# Mutating a minibinder against a PEP-CTERM protein

The target was a PEP-CTERM protein-sorting domain-containing protein from Puniceicoccales.

Target sequence: MDATKNSIDRLIQSERSGADLPQGWISTTTIAGAAIAVVPCLDASIAYSGPTNIVLDANSVTSQKNYSLNFDGDGFTDAELRQVEFGGGVSQFALAFIPNTTTRNNRVMVETAINWVQQLSSGALIGPAGNFDFGSNYLRVSFNGTLGYGNFTGRGFAGFQFEATGGTTHYAWADLEVAADGSSITVHGWAYETTANTAIQAGAVPEPAHAAGALGLLAMGAAGLRRFRGSRNR

Starting binder: SKKKIKKVRKEFLDALDDYNVPKKSRKELKNIFKDAYEWYEDLKDKEDEENVEDTFLGIAKLLIKLIKNLFAALKKPSQ

Predicted complex (target, then binder):
């Protein structure tokens, strides 16, 4: 019964991110992967959701699908991804909605002319120098089945600014895949920088400190432990 | 609320006029606005009304921004 908890309730707080499945999130389906569990955010400056596979594809039965991003798990939605269709499917909207702007300084990184969410490449800086907006900001739209607007198509990163509990400002990324006509959004994962007022690079994840330590111990054998300790004491 | 919706509808219609949007494009934009409003009306009692209203208002504001961007060259003189 907790499958959807990992995909909806912020995996990183209390539960290991498995990978995700469309409807029956991961917790209704055992993820038998080789992936190493994400290092707890207390050991790294970046907190990462792990890989996800959340699909927003509204249809004739459900004409809007939403996914709430709560990067720090504090009970306030920091951003909400929305896929909307109407007119029998001939109009399609993929967008990021930025809520709570009277109580929180939440934003999404945008282009300047129309509320286009900026599609960022891996390594792009998301930080105080970015151009941000709030409210509804569009990834991709199509009208009457023929026209496409917005610059976010295919796989890329969206950048966010959000206010954590206690009033500190942080920066985040979401790894998104957007259909060319705006008819779907797939969320592949997200992360944020836990150090206030500090930029994050799009796609940056925590170093696997536990994996590195485990490999070091395996490589050392009995005598290697002393070599490892001597190394650290320099 | 009905007040916010009436306001954005007025802004949308005013933008069509202020930017001299051609008859064919005006009809297409009005149809999109109408379809979005019908979507809102159909869902407001079945879904979270605040969420559905926010989505509709966002779409309406996007249409206004598109009018201003695409038809800037046709804008009426300042008067």
């Amino acid at each position: 019964m907790d499958a959807t908890k990992n995909s909806i309730d912020r995996l990183i707080q209390s539960e290991r991110s498995g990978a995700d499945l469309p409807q029956g999130w991961i917790s209704t389906t055992t993820i038998a992967g080789a992936a190493i569990a994400v290092v707890p955010c207390l050991d790294a400056s970046i907190a990462y959701s792990g890989p996800t596979n959340i699909v927003l594809d509204a249809n004739s039965v459900t004409s809007q699908k939403n996914y709430s991003l709560n990067f720090d798990g504090d009970g306030f939605t920091d951003a909400e991804l929305r896929q909307v269709e109407f007119g029998g499917g001939v109009s399609q909207f993929a967008l990021a909605f930025i809520p709570n702007t009277t109580t929180r300084n939440n934003r999404v990184m945008v282009e300047t002319a129309i509320n286009w969410v900026q599609q960022l490449s891996s390594g792009a800086l998301i930080g105080p120098a970015g151009n941000f907006d709030f409210g509804s900001n569009y990834l991709r739209v199509s009208f009457n089945g023929t026209l496409g607007y917005g610059n976010f198509t295919g796989r890329g990163f969206a950048g966010f600014q959000f206010e954590a509990t206690g009033g500190t400002t942080h920066y985040a990324w979401a790894d998104l895949e957007v259909a060319a006509d705006g008819s779907s959004i797939t969320v592949h994962g997200w992360a944020y920088e836990t150090t206030a007022n500090t930029a994050i690079q799009a796609g940056a994840v925590p170093e696997p400190a536990h994996a590195a330590g485990a490999l070091g111990l395996l490589a050392m054998g009995a005598a290697g432990l002393r070599r490892f300790r001597g190394s650290r004491n320099r | 609320s009905k007040k916010k919706i009436k306001k954005v509808r007025k802004e949308f219609l005013d933008a069509l006029d202020d930017y001299n949007v051609p008859k064919k494009s005006r009809k297409e934009l009005k149809n999109i606005f109408k379809d979005a409003y019908e979507w809102y009306e159909d869902l407001k009692d079945k879904e979270d009304e605040e969420n559905v209203e926010d989505t509709f208002l966002g779409i309406a504001k996007l249409l206004i921004k598109l009018i201003k961007n695409l038809f800037a060259a046709l804008k009426k003189p300042s008067q």

All structures and binding outcomes here were computed, and none was measured.

## T55→S and L63→D

On the binder's third helix, T55 hydrogen-bonded to target Q64 and R82 and touched V84, while L63 lay against target F143. The mutant ranked far below the starting design and had no reliable pose. A charge beside a phenylalanine was a plausible cause, although serine's missing methyl could also have mattered.

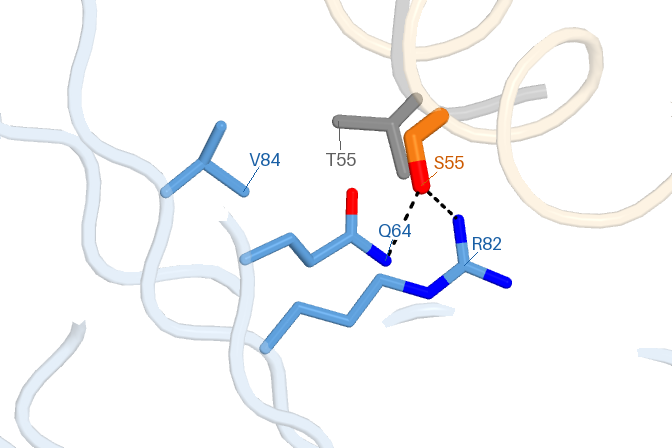
T55→S near target Q64, R82 and V84, with the old side chain gray, the new one orange and target residues blue. These views use one predicted model apiece and draw its polar contacts as dashes; the discussion ignores those that don't recur across predictions.

## L63→A

This mutation shortened the leucine that touched target F143. It was predicted to destabilize the complex severely, and no convincing pose emerged. Even an uncharged replacement was costly, suggesting that the position needed hydrophobic bulk.

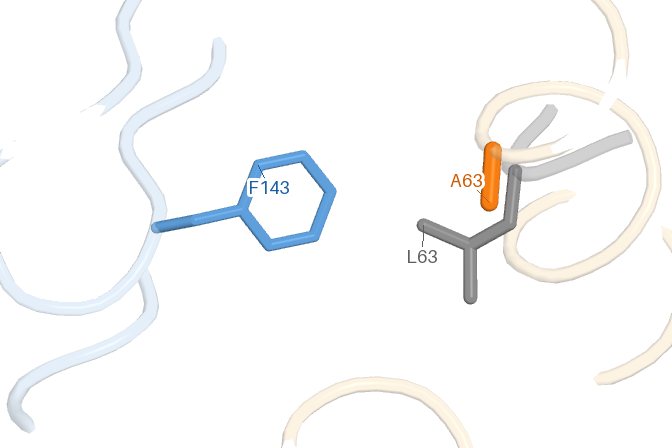
L63→A beside target F143.

## D54→E

Binder D54, on the third helix, rested against target F97. The mutant ranked higher and became the running best. E54 kept that contact and formed a salt bridge with target R82, probably because the extra methylene brought its carboxylate within reach.

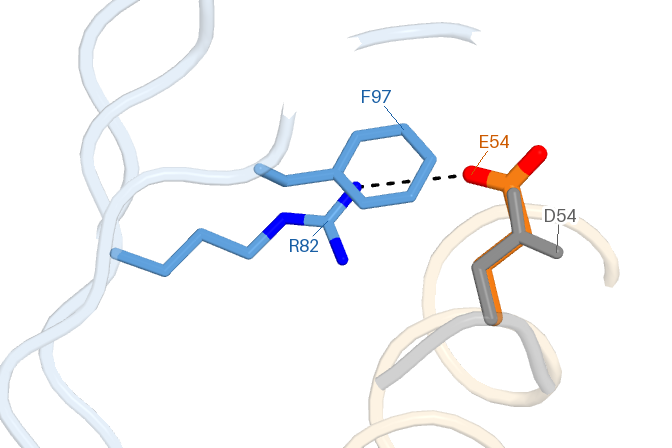
D54→E with target R82 and F97.

## A36→W and L62→V

Binder A36, on the second helix, faced target F86, and L62, on the third, sat among target F93, W116, Y138 and V141. Predicted affinity was much lower, with no dependable pose. Tryptophan may have crowded F86, or valine may have underfilled the hydrophobic cluster.

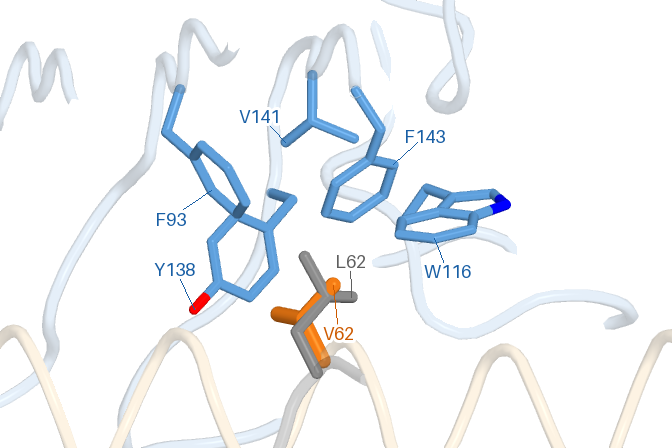
L62→V laid onto the earlier design's pose, among target F93, W116, Y138, V141 and F143.

## W39→F and N51→S

On the second helix, W39 covered target S63, Q64, V84 and F86 and hydrogen-bonded to the backbone of S63 and E85. Binder N51 hydrogen-bonded to target Q64, N66 and E80. The pair was predicted to be helpful, and both were carried forward. F39 lay against target T62, Q64, V84 and F86, while S51 bonded only to Q64. With hydrogen bonds lost, a better fit of the smaller side chains was one possible explanation, but neither could be credited alone.

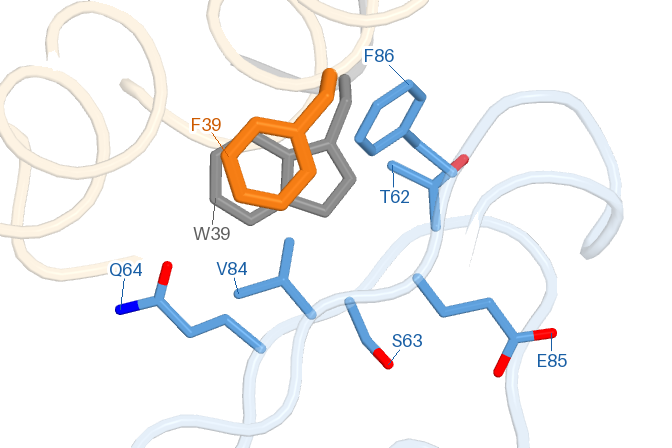
W39→F with target T62, S63, Q64, V84, E85 and F86.

## F39→Y and L62→Y

These mutations replaced the ring over target V84 and F86 and the leucine in the cluster around target W116. The mutant ranked far lower and could not be placed reliably. Either a hydroxyl at 39 or a bulky ring at 62 might have disrupted close packing.

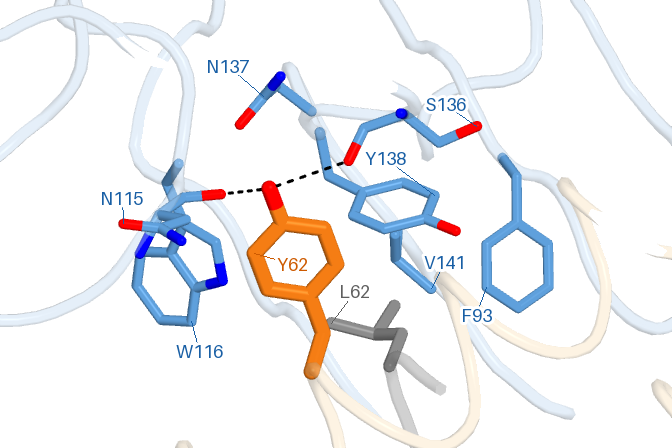
L62→Y near target F93, W116, Y138 and V141.

## F39→L

Here only the binder ring touching target T62, Q64, V84 and F86 was replaced. The change was predicted to be very harmful, leaving no trustworthy pose. Since tryptophan and phenylalanine had both been accommodated, the patch seemed to need a broad aromatic face.

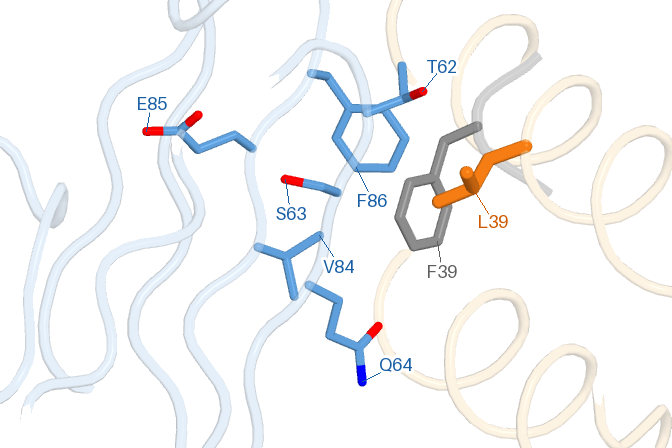
F39→L near target T62, Q64, V84 and F86.

## I32→L and I59→V

Binder I32, on the second helix, touched target F143. Binder I59 met target F86 and F93, and its backbone hydrogen-bonded to Y138. The mutant ranked lower than the running best. The hydrophobic contacts survived, but the bond to Y138 disappeared. Either that loss or leucine's different shape could have been responsible.

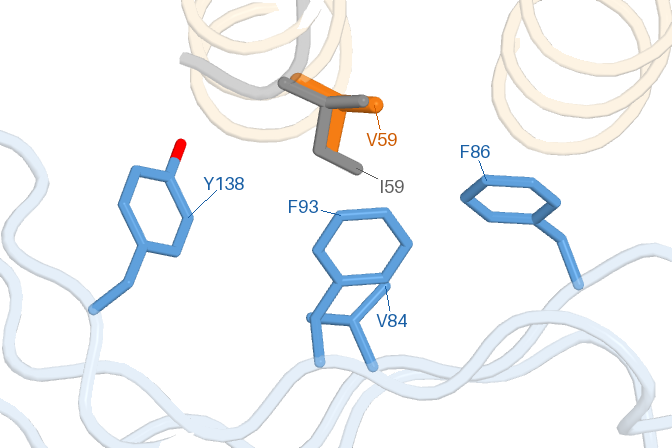
I59→V with target V84, F86, F93 and Y138.

## A36→F and K65→Y

Binder A36 sat against target F86, while K65 only grazed target I114 and N115. The pair was predicted to destabilize the complex greatly, and the pose became uncertain. As with tryptophan, a ring at 36 may have lacked room, although neither was tested alone.

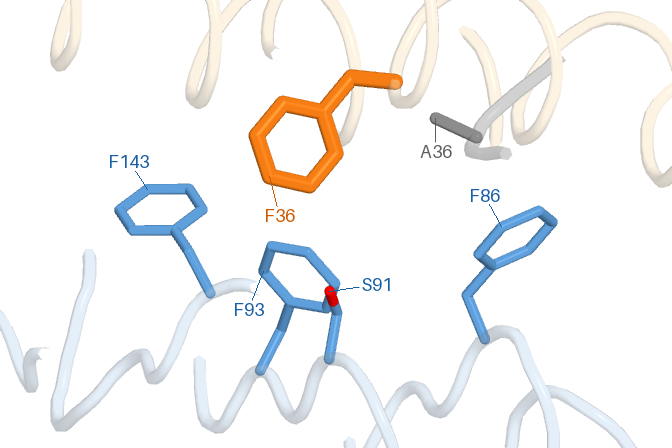
A36→F near target F86, S91, F93 and F143.

## I59→V

This mutant changed only the isoleucine facing target F86 and F93. The mutation was predicted to be harmless but brought no gain, and it was not kept. V59 touched both rings and again lacked the bond to target Y138. That pointed to I32→L, alone or in combination, as the cause of the earlier decline.

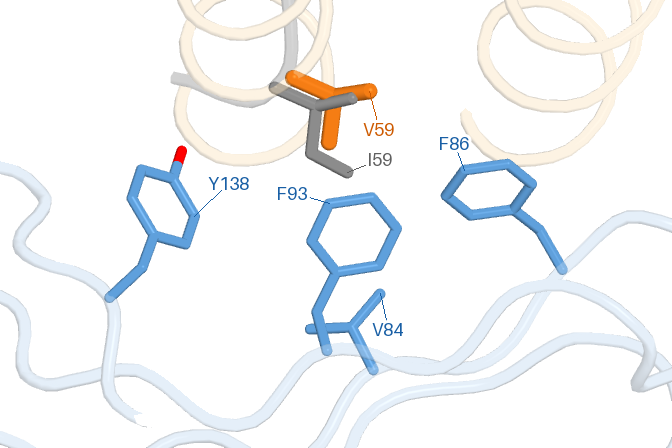
I59→V on its own, with target V84, F86, F93 and Y138.

## L62→I and N69→S

Binder L62 contacted target F93, W116, Y138 and V141, and N69, further along the helix, leaned on target I114. Predicted affinity fell sharply. I62 retained only W116 and Y138, and S69 scarcely reached I114, so poorer packing at either site could have contributed.

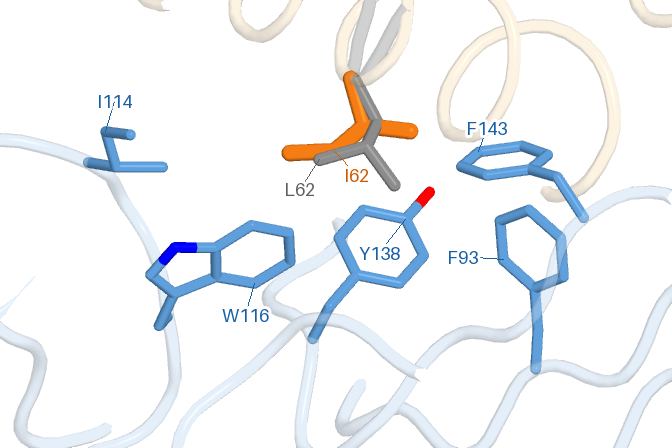
L62→I near target F93, W116, Y138 and F143, with the old binder laid onto the new pose.

## L62→I

The leucine in the target's aromatic cluster was next changed to isoleucine by itself. This mutant ranked far lower too. I62 touched target F93 and Y138 but missed W116 and V141. Together with the valine and tyrosine mutants, this suggested a pocket that depended on leucine's particular length and branching.

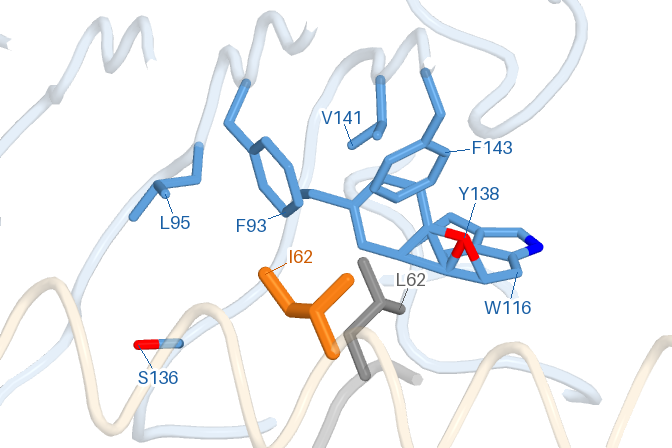
L62→I on its own, among target F93, W116, Y138 and V141.

## G58→L

Binder G58 hydrogen-bonded through its backbone to target Y138. Adding a side chain was predicted to be strongly harmful. That bond persisted, but the pose shifted, separating binder I59 from Y138 and binder L62 from target W116. Glycine had probably allowed the helix to lie close to the target.

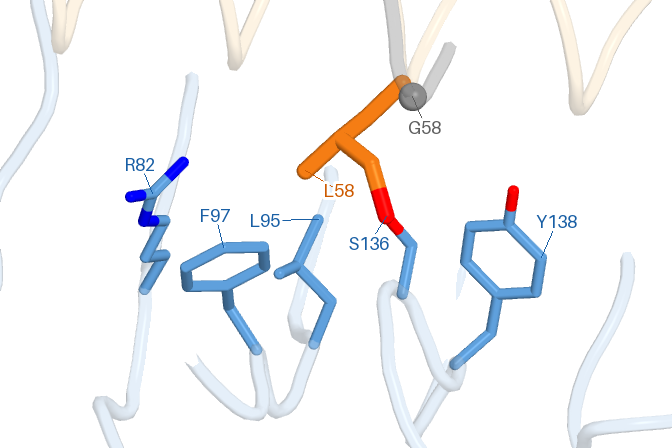
G58→L near target R82, L95, F97, S136 and Y138.

## S51→L and L66→F

Binder S51 hydrogen-bonded to target Q64, and L66 nestled against target W116 and F143. The mutant ranked well below the running best, with no credible pose. Leucine could not supply the side-chain hydrogen bond, and phenylalanine may have crowded the target's rings.

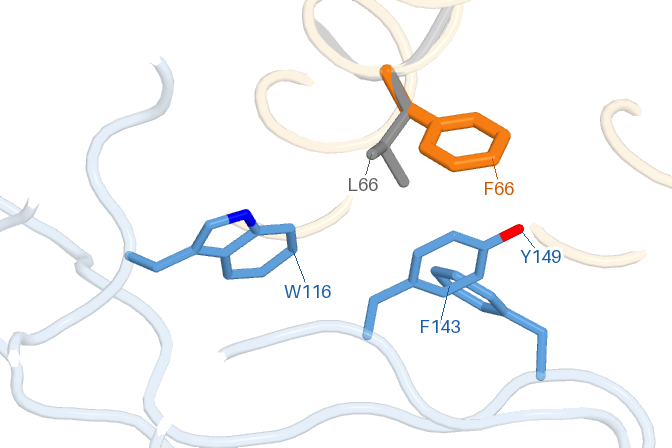
L66→F laid onto the earlier design's pose, near target W116, F143 and Y149.

## D35→E and S51→I

On the second helix, D35 touched target F86 and G87, while binder S51 bonded to target Q64. Predicted affinity was far lower, and no pose was well supported. A hydrophobic residue at 51 had again accompanied a large drop, hinting at a need for polarity, although the longer acid at 35 remained a suspect.

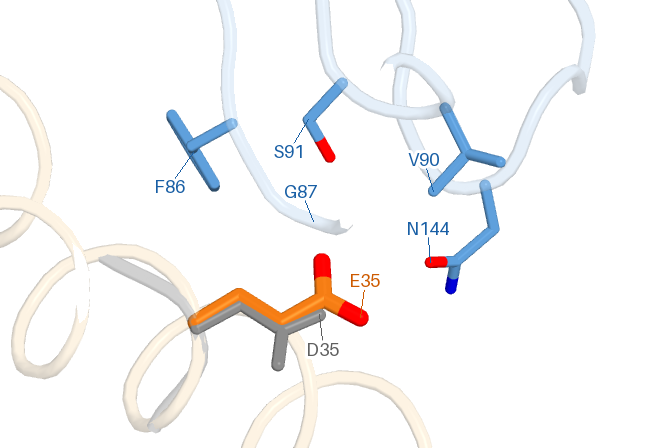
D35→E laid onto the earlier design's pose, near target F86, G87 and N144.

## N69→H

Binder N69 rested on I114 in a target loop. The mutation was predicted to stabilize the complex and joined the running best. H69 touched the same residue, so no new partner explained the gain, though its ring may have covered the isoleucine better.

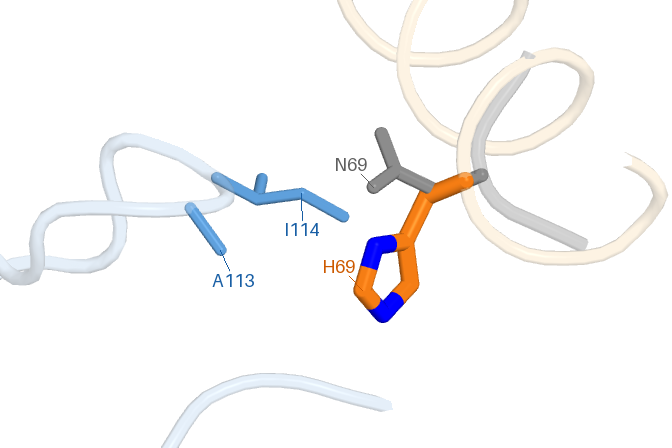
N69→H beside target A113 and I114.

## K23→E and D42→E

Both positions lay on the second helix, where K23 had no consistent target contact and D42 just brushed target T62. The ranking was essentially unchanged, and neither mutation was kept. E23 stayed clear of the target, while E42 touched and hydrogen-bonded to T62, a contact that apparently added little.

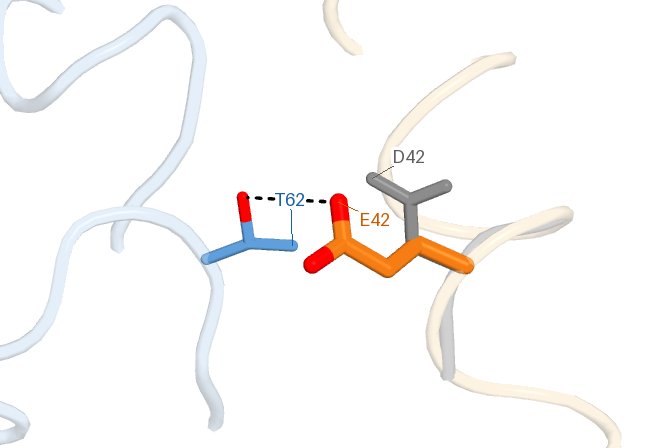
D42→E beside target T62.

## K24→E and D35→G

Binder K24 made no lasting target contact, and D35 lay against target F86 and G87. The mutant ranked higher, and both mutations were retained. E24 remained out of contact and G35 only skimmed F86. Binder T55, I59 and L62 also lost packing against target Q64, F86 and F93, respectively. The contacts did not explain the gain, although removing an acid beside F86 or changing the binder's charge distribution might have helped.

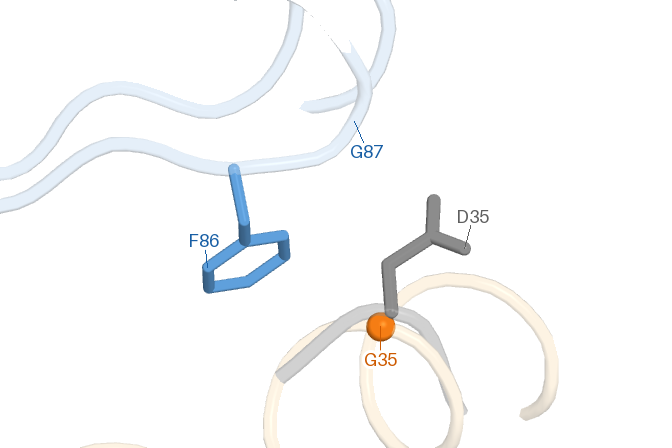
D35→G beside target F86 and G87.

## The resulting design

The best design carried K24→E, D35→G, W39→F, N51→S, D54→E and N69→H. It ranked far above the start, and its interface was predicted with confidence.

Final binder: SKKKIKKVRKEFLDALDDYNVPKESRKELKNIFKGAYEFYEDLKDKEDEESVEETFLGIAKLLIKLIKHLFAALKKPSQ

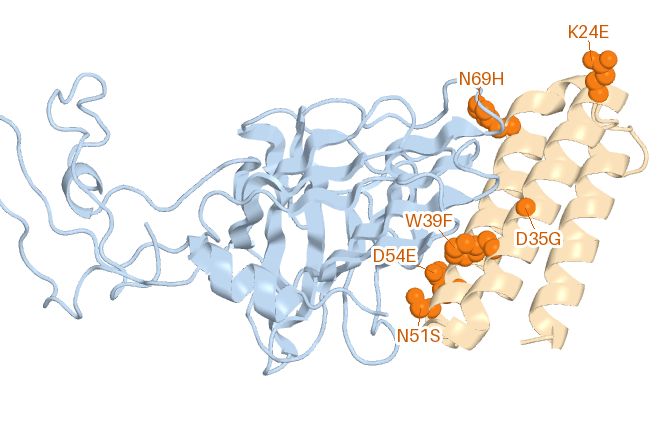
The whole final complex, with the target pale blue, the binder pale orange and side chains that differ from the start as orange spheres.

## What this target wants from a binder

The predictions favored two helices covering the target's aromatic surface with closely fitted side chains. Single mutations gave the clearest evidence: leucine at binder 62 against target W116, Y138 and V141, leucine at 63 against target F143, phenylalanine over leucine at 39 against target V84 and F86, and glycine at 58 beside target Y138. They also favored glutamate at 54 to reach target R82 and histidine at 69 on target I114. Binder 59 accepted isoleucine or valine.

Paired mutations gave more tentative support to a small polar residue at binder 51 and threonine at 55, both near target Q64 and R82, and to binder I32, A36 and L66 against the target's aromatic rings. E24 and G35 were favored only as a pair.

The predictions argued against bulk at binder 58, branching next to the backbone at 62, shrinking 63 and losing the ring at 39. Less certainly, they disfavored large rings at 36 and hydrophobic residues at 51.